The binder covered a mostly helical surface of the DUF2019 domain-containing protein from Butyricimonas virosa, where a tyrosine-rich stretch lay beside a patch of leucine, phenylalanine and arginine. It was a 65-residue minibinder that met this surface with its second and third helices and the loop between them.

Target sequence: MRKIKNVDDAIEKFKIAANDNYECSYNGNYRKSNRAYDDLIQIEKYLFENNALDLLKQLYDDSNLWVRLAAAIAMAPFDDENAFNIVKKMTDGEGLYSFSAKRTLLNWDKLNK

Starting binder: MEKFTLKQVTEIAKKAKKFKSSNEKFEYIYEELKKLGLGDIFLPPGKLSELRVKALSIVAKVIIK

A model of the two together, with the target as the first chain:
């Protein structure tokens, strides 16, 4: 990942990394998927250190459902009730997004630690 | 190490093709994967081993279709 320039850049990089972490896992691209996860952690740290982590709430209704799911998971320790409801709504659908959401809910308590 | 083989995962994916809906395919695959210790494989974001990512890609292709 290229150096994060500012908070707005961090949010855009979060969307890319979230999509890549999920899509590359499902495509079998192990190295790119795990690199994308390392990027997510670095971006979340940047946002936290700049008092901007709350901006991830803007992604709760992102058109990319992988971004939406990743944002809710990142916010679980800080915005539990809203993040939980975002993930719960995703379980009503079909496909990989819904299945990932269902598994996330089954492990929700672990996310708050 | 891992207590499963990609051959086992491939056979699960093949059997799952008998179901018509994504939900039916997912339920079958998930229950079979749990028997192999893979109940947590659908939890991105995160890191998975190379073998687990390959397993995930095999079953995901069937669930999508």
């Amino acid at each position: 990942m290229r150096k994060i320039k500012n908070v707005d850049d961090a949010i855009e990089k979060f969307k890319i990394a979230a999509n890549d972490n999920y899509e590359c896992s499902y495509n079998g691209n192990y190295r790119k998927s795990n690199r994308a996860y390392d990027d997510l952690i670095q971006i979340e740290k940047y946002l936290f250190e700049n008092n901007a982590l709350d901006l991830l709430k803007q992604l709760y209704d992102d058109s990319n459902l992988w971004v939406r799911l990743a944002a809710a998971i990142a916010m679980a320790p800080f915005d539990d009730e809203n993040a939980f409801n975002i993930v719960k709504k995703m379980t009503d659908g079909e496909g990989l997004y819904s299945f990932s959401a269902k598994r996330t809910l089954l492990n929700w308590d672990k996310l708050n630690k | 190490m891992e207590k499963f083989t990609l051959k086992q995962v491939t056979e699960i994916a093949k059997k799952a093709k008998k179901f018509k809906s994504s939900n039916e395919k997912f339920e079958y695959i998930y229950e079979e994967l749990k028997k192999l210790g893979l109940g947590d494989i659908f939890l991105p974001p995160g890191k998975l081993s190379e073998l687990r990512v390959k397993a995930l890609s095999i079953v995901a292709k069937v669930i999508i279709k």

All structures and binding outcomes here were computed, not measured. Target residues are labelled as such, and all others belong to the binder.

## Variant 1: L38F

Loop residue L38 had no consistent target contact. L38F was expected to strengthen binding over the starting binder, and this variant became the working design. F38 made no consistent contact either, but helix 2 gained packing on target K102 and L106, suggesting an indirect effect.

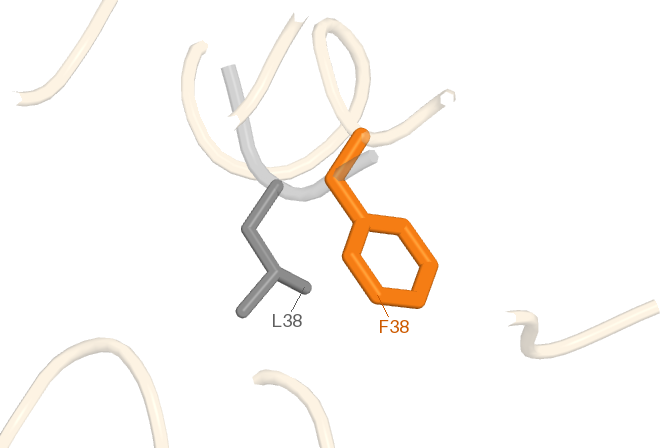
L38F, with the old side chain gray and the new one orange; target residues, blue in close-ups, were too distant to draw here. In every panel, a dashed line is a polar contact in that particular model; the text follows the consensus of the predictions, so the two can differ.

## Variant 2: I41L, L43I, V59K

In the loop, I41 grazed target R103 and L43 made a backbone hydrogen bond to it, while V59 in helix 3 lay against target F99. Carrying these substitutions, the binder formed a far weaker modelled interaction than the working design. No reliable pose emerged, so contacts could not explain why.

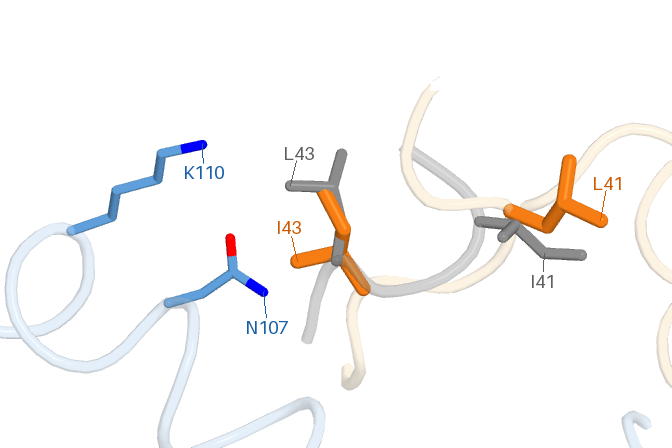
L43I and I41L with target N107 and K110.

## Variant 3: P44F, G46S

Loop residue P44 rested on target N107 and L111, and G46 brushed target N34 and Y37. The pair, compared with the working design, was predicted to enhance affinity greatly and was kept. The binder shifted, setting F44 against target Y22, S25 and W66, with backbone hydrogen bonds from F44 to target S100 and S46 to target N21. Filling an aromatic pocket plausibly helped, though neither substitution was tested alone.

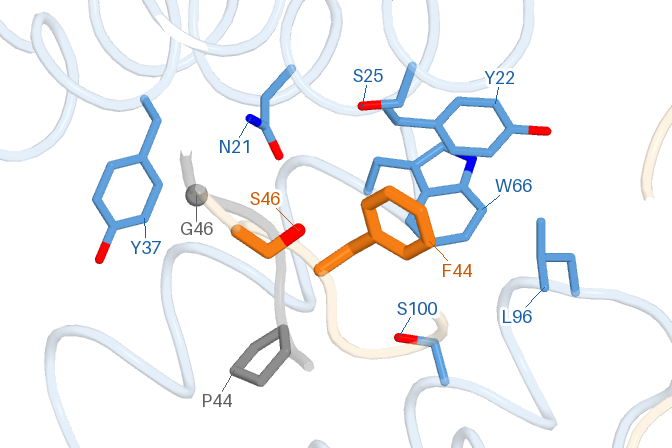
P44F and G46S, with the old binder overlaid on the new pose, near target N21, Y22, S25 and W66.

## Variant 4: F42W, S46E

Loop residue F42 touched target L96 and F99, and backbone hydrogen bonds joined F42 to target S100 and S46 to target N21. The substitutions were expected to weaken binding sharply. Both bonds disappeared and both new residues made only glancing contacts, perhaps because the larger side chains did not fit.

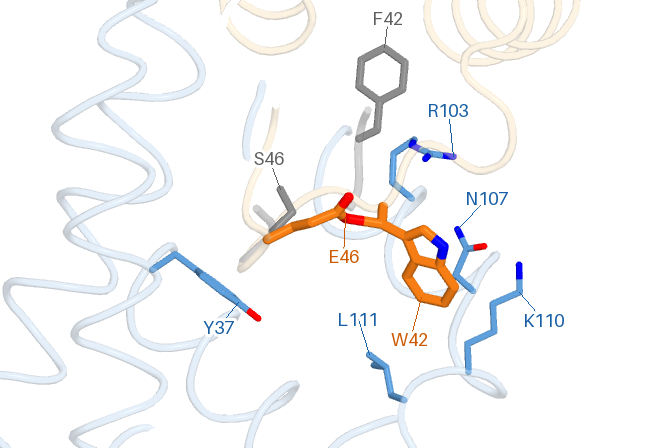
F42W and S46E, with the old binder overlaid on the new pose, near target Y37, R103 and N107.

## Variant 5: P45V, E50D, V53I

Loop residue P45 nestled among target N21, Y37, L40 and A70. In helix 3, E50 touched target Y30, and V53 touched target S25, G28 and Y30. With all three replaced, the modelled interaction was far weaker than the working design's. D50 and I53 kept those partners in a shifted pose, but V45 only skimmed target Y37, making the loss of proline's rigid ring the likeliest cause.

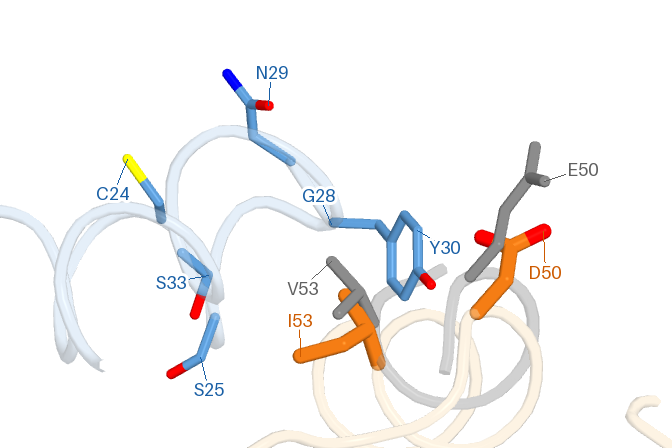
V53I and E50D with target S25, G28 and Y30.

## Variant 6: F44N, K47Y, S57N

F44 occupied the aromatic pocket, and loop residue K47 lay along target N34 and Y37, forming a salt bridge with target D38. S57 in helix 3 hydrogen-bonded to the backbone of target Y26. Against the working design, the substitutions were predicted to reduce affinity greatly. N57 preserved its bond, but N44 retained only target Y22 and Y47 lost the salt bridge. Either loss could have been costly.

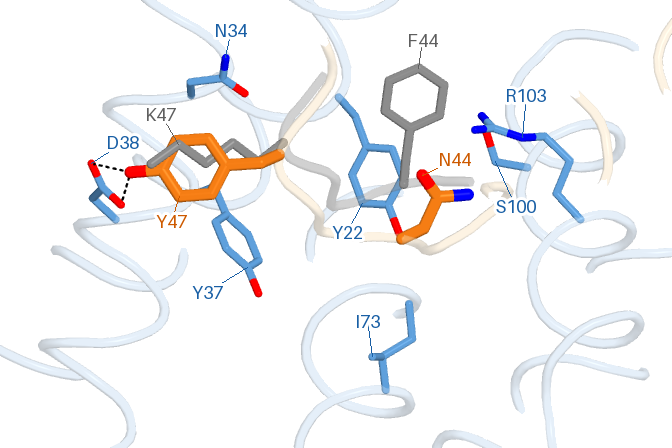
F44N and K47Y with target Y22, N34, Y37 and D38.

## Variant 7: A60G

A60 in helix 3 sat against target Y26. A60G was expected to weaken binding severely. Glycine hardly reached that ring, and the hydrogen bonds from F44 and S57 were lost. The alanine methyl probably supplied both close packing and helix stability.

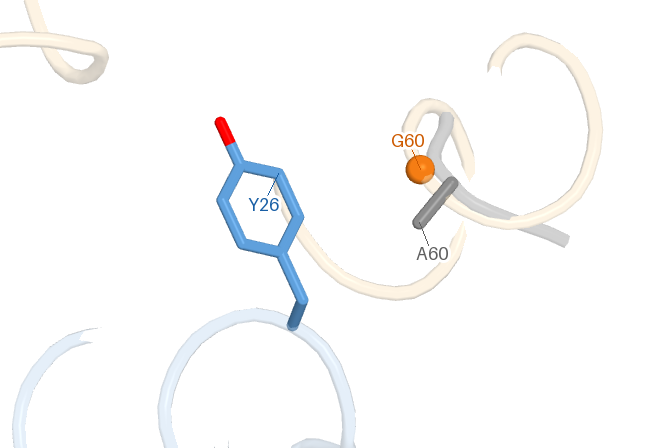
A60G with target Y26.

## Variant 8: K47Q, L48M

K47 paired with target D38, and its loop neighbour L48 made a backbone hydrogen bond to target N34. Carrying both substitutions, the binder formed a much weaker computed interaction than the working design. The pose moved, although M48 kept the backbone bond and Q47 hydrogen-bonded to target N34 and D38. Neutral hydrogen bonds may have been a poor replacement for the charge pair.

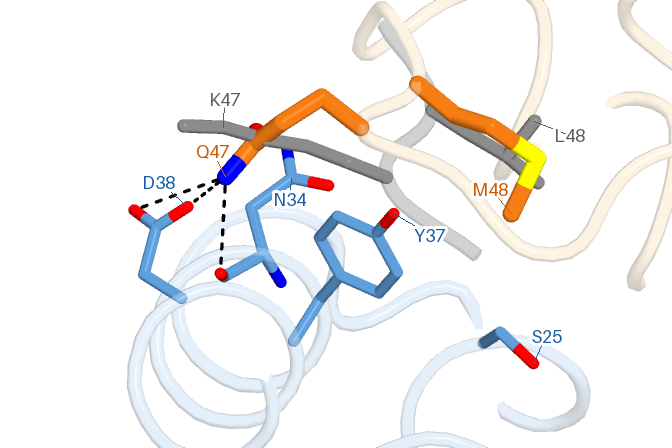
K47Q and L48M with target N34, Y37 and D38.

## Variant 9: L43N, E50Y, S57A

L43 leaned on target R103, E50 met target Y30, and S57 bonded to the backbone of target Y26. The trio was predicted to reduce affinity relative to the working design. In the altered pose Y50 still met target Y30, but N43 and A57 made only slight contacts. Losing the leucine packing or the serine hydroxyl may have been responsible.

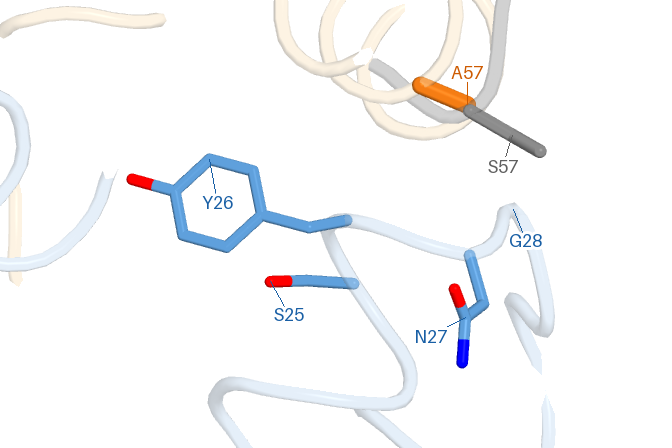
S57A with target S25, Y26, N27 and G28.

## Variant 10: L43G

Here L43, which lay against target R103, was replaced alone. The substitution was expected to weaken binding. G43 made backbone hydrogen bonds to target Y22 and T104 as the binder moved, but these apparently did not offset lost packing and a more flexible loop.

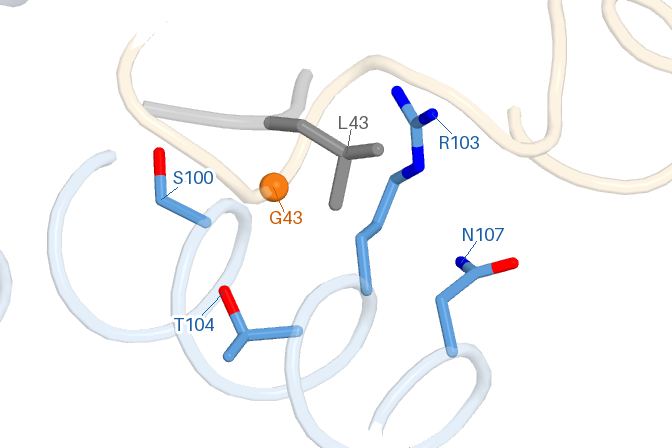
L43G with target S100, R103, T104 and N107.

## Variant 11: F26Y, F42R, E50Q

F26 in helix 2 covered target G95, L96 and F99, F42 shared the last two, and E50 touched target Y30. With these substitutions, the modelled interaction was far weaker than the working design's. The pose shifted, Y26 hydrogen-bonded to the backbone of target G95, and Q50 kept its partner. R42 had no lasting contact, suggesting that a charge suited this hydrophobic patch poorly.

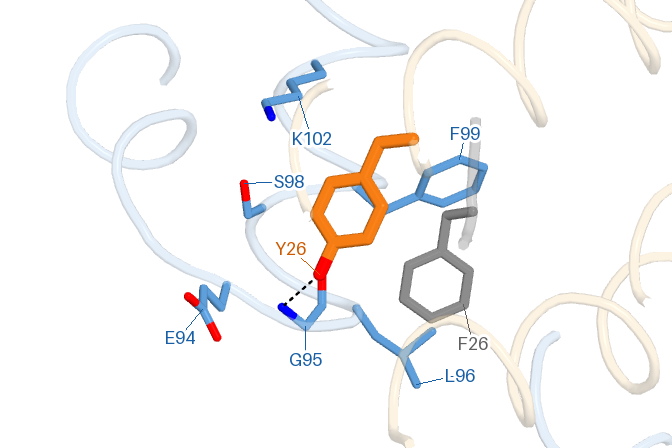
F26Y with target G95, L96, F99 and K102.

## Variant 12: I29L, G39E, I64E

I29 in helix 2 and G39 in the loop had no regular partners, while I64 in helix 3 grazed target Y26 and L96. Compared with the working design, the set was predicted to enhance affinity and was carried forward. L29 reached target F99, E39 made a backbone hydrogen bond to target R103, and E64 settled against target L96. Any of these could have contributed.

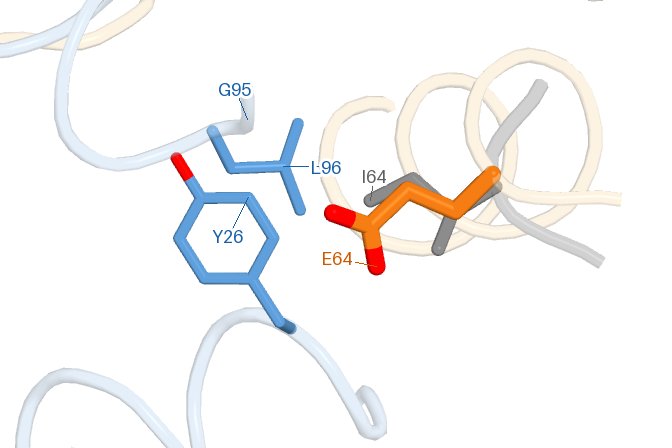
I64E with target Y26, G95 and L96.

## Variant 13: I63D

I63, near the end of helix 3, contacted target F99. I63D was expected to weaken binding. Aspartate lost that contact and only brushed target G95, consistent with a short, charged side chain being a poor partner for a nonpolar ring.

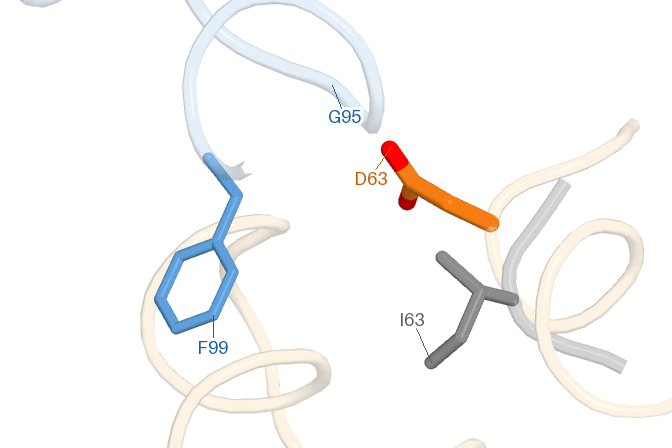
I63D with target G95 and F99.

## Variant 14: I63Y

The same isoleucine beside target F99 became tyrosine. Carrying I63Y, the binder formed a far weaker predicted interaction than the working design. Y63 still touched target F99, but F44 lost target L69 and A70, and E64 lost target L96. The larger ring may have kept the binder from seating fully.

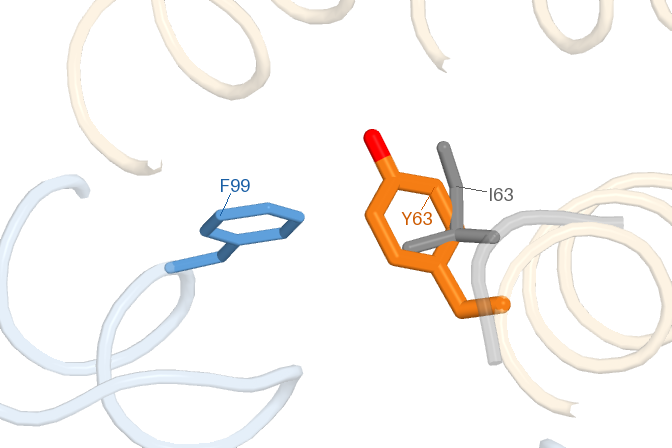
I63Y with target F99.

## Variant 15: Y30L

The binder's Y30, in helix 2, rested on target R103 and L106. Y30L was predicted to roughly preserve the working design's affinity and was not adopted. Leucine still touched target R103, which gained a backbone hydrogen bond from I41 but also lay near the like charge of K34. The aromatic ring appeared dispensable.

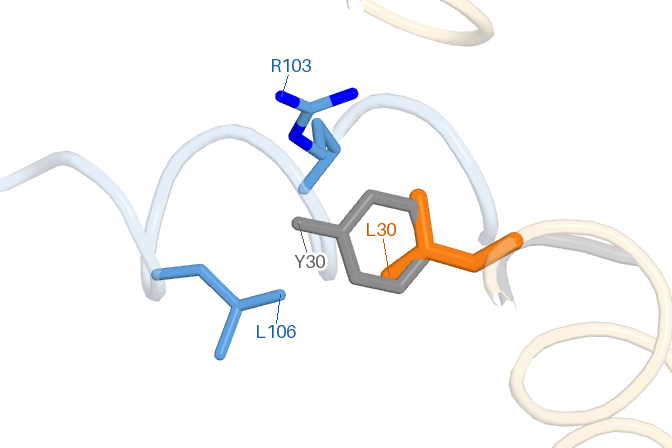
Binder Y30L with target R103 and L106.

## Variant 16: F42Y, K47F

F42 lay against target F99 and R103 with a backbone hydrogen bond to target S100, and K47 paired with target D38. The substitutions were expected to weaken binding greatly. Both new rings kept the packing, but the hydrogen bond and salt bridge vanished, and F44 lost target N21, L69 and A70. The loop probably sat less snugly.

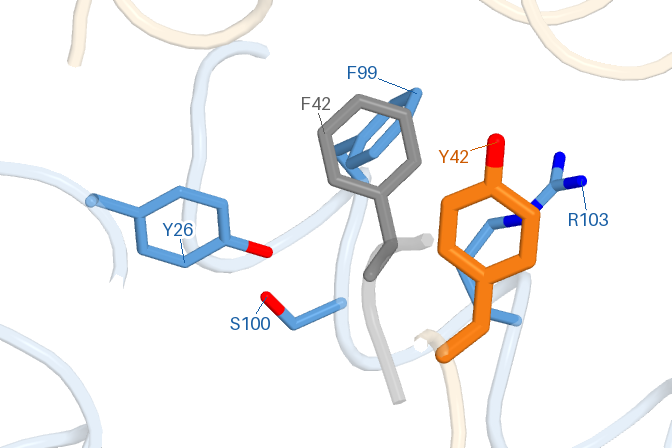
F42Y with target Y26, F99, S100 and R103.

## What the predictions favored

The best design was variant 12, which combined I29L, L38F, G39E, P44F, G46S and I64E. It had a confidently modelled interface and was predicted to bind far better than the starting binder.

Final binder: MEKFTLKQVTEIAKKAKKFKSSNEKFEYLYEELKKLGFEDIFLFPSKLSELRVKALSIVAKVIEK

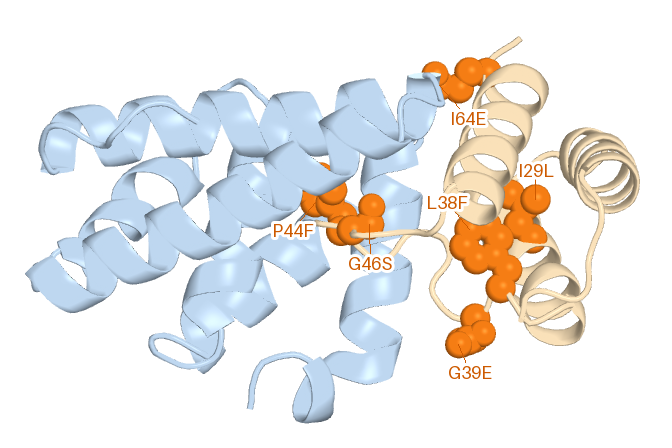
The final complex, with the target pale blue, the binder pale orange and the substituted side chains as orange spheres.

The predictions favored a closely seated loop: phenylalanine at 44 among target Y22, W66, L69 and A70, proline at 45 against target Y37, a small residue at 46, and a positive charge at 47 for target D38. Phenylalanine at 42 and leucine at 43 covered the patch around target F99 and R103. Except at 43, this evidence came from combined substitutions.

On helix 3, single substitutions favored alanine at 60 against target Y26 and a medium-sized aliphatic residue at 63 against target F99. On helix 2, F26 and L29 added hydrophobic packing on target F99, while position 30 accepted tyrosine or leucine. The predictions argued against glycine at 43 or 60 and aspartate or tyrosine at 63, and every variant that replaced F42, F44, P45 or K47 fared far worse, even when new hydrogen bonds formed.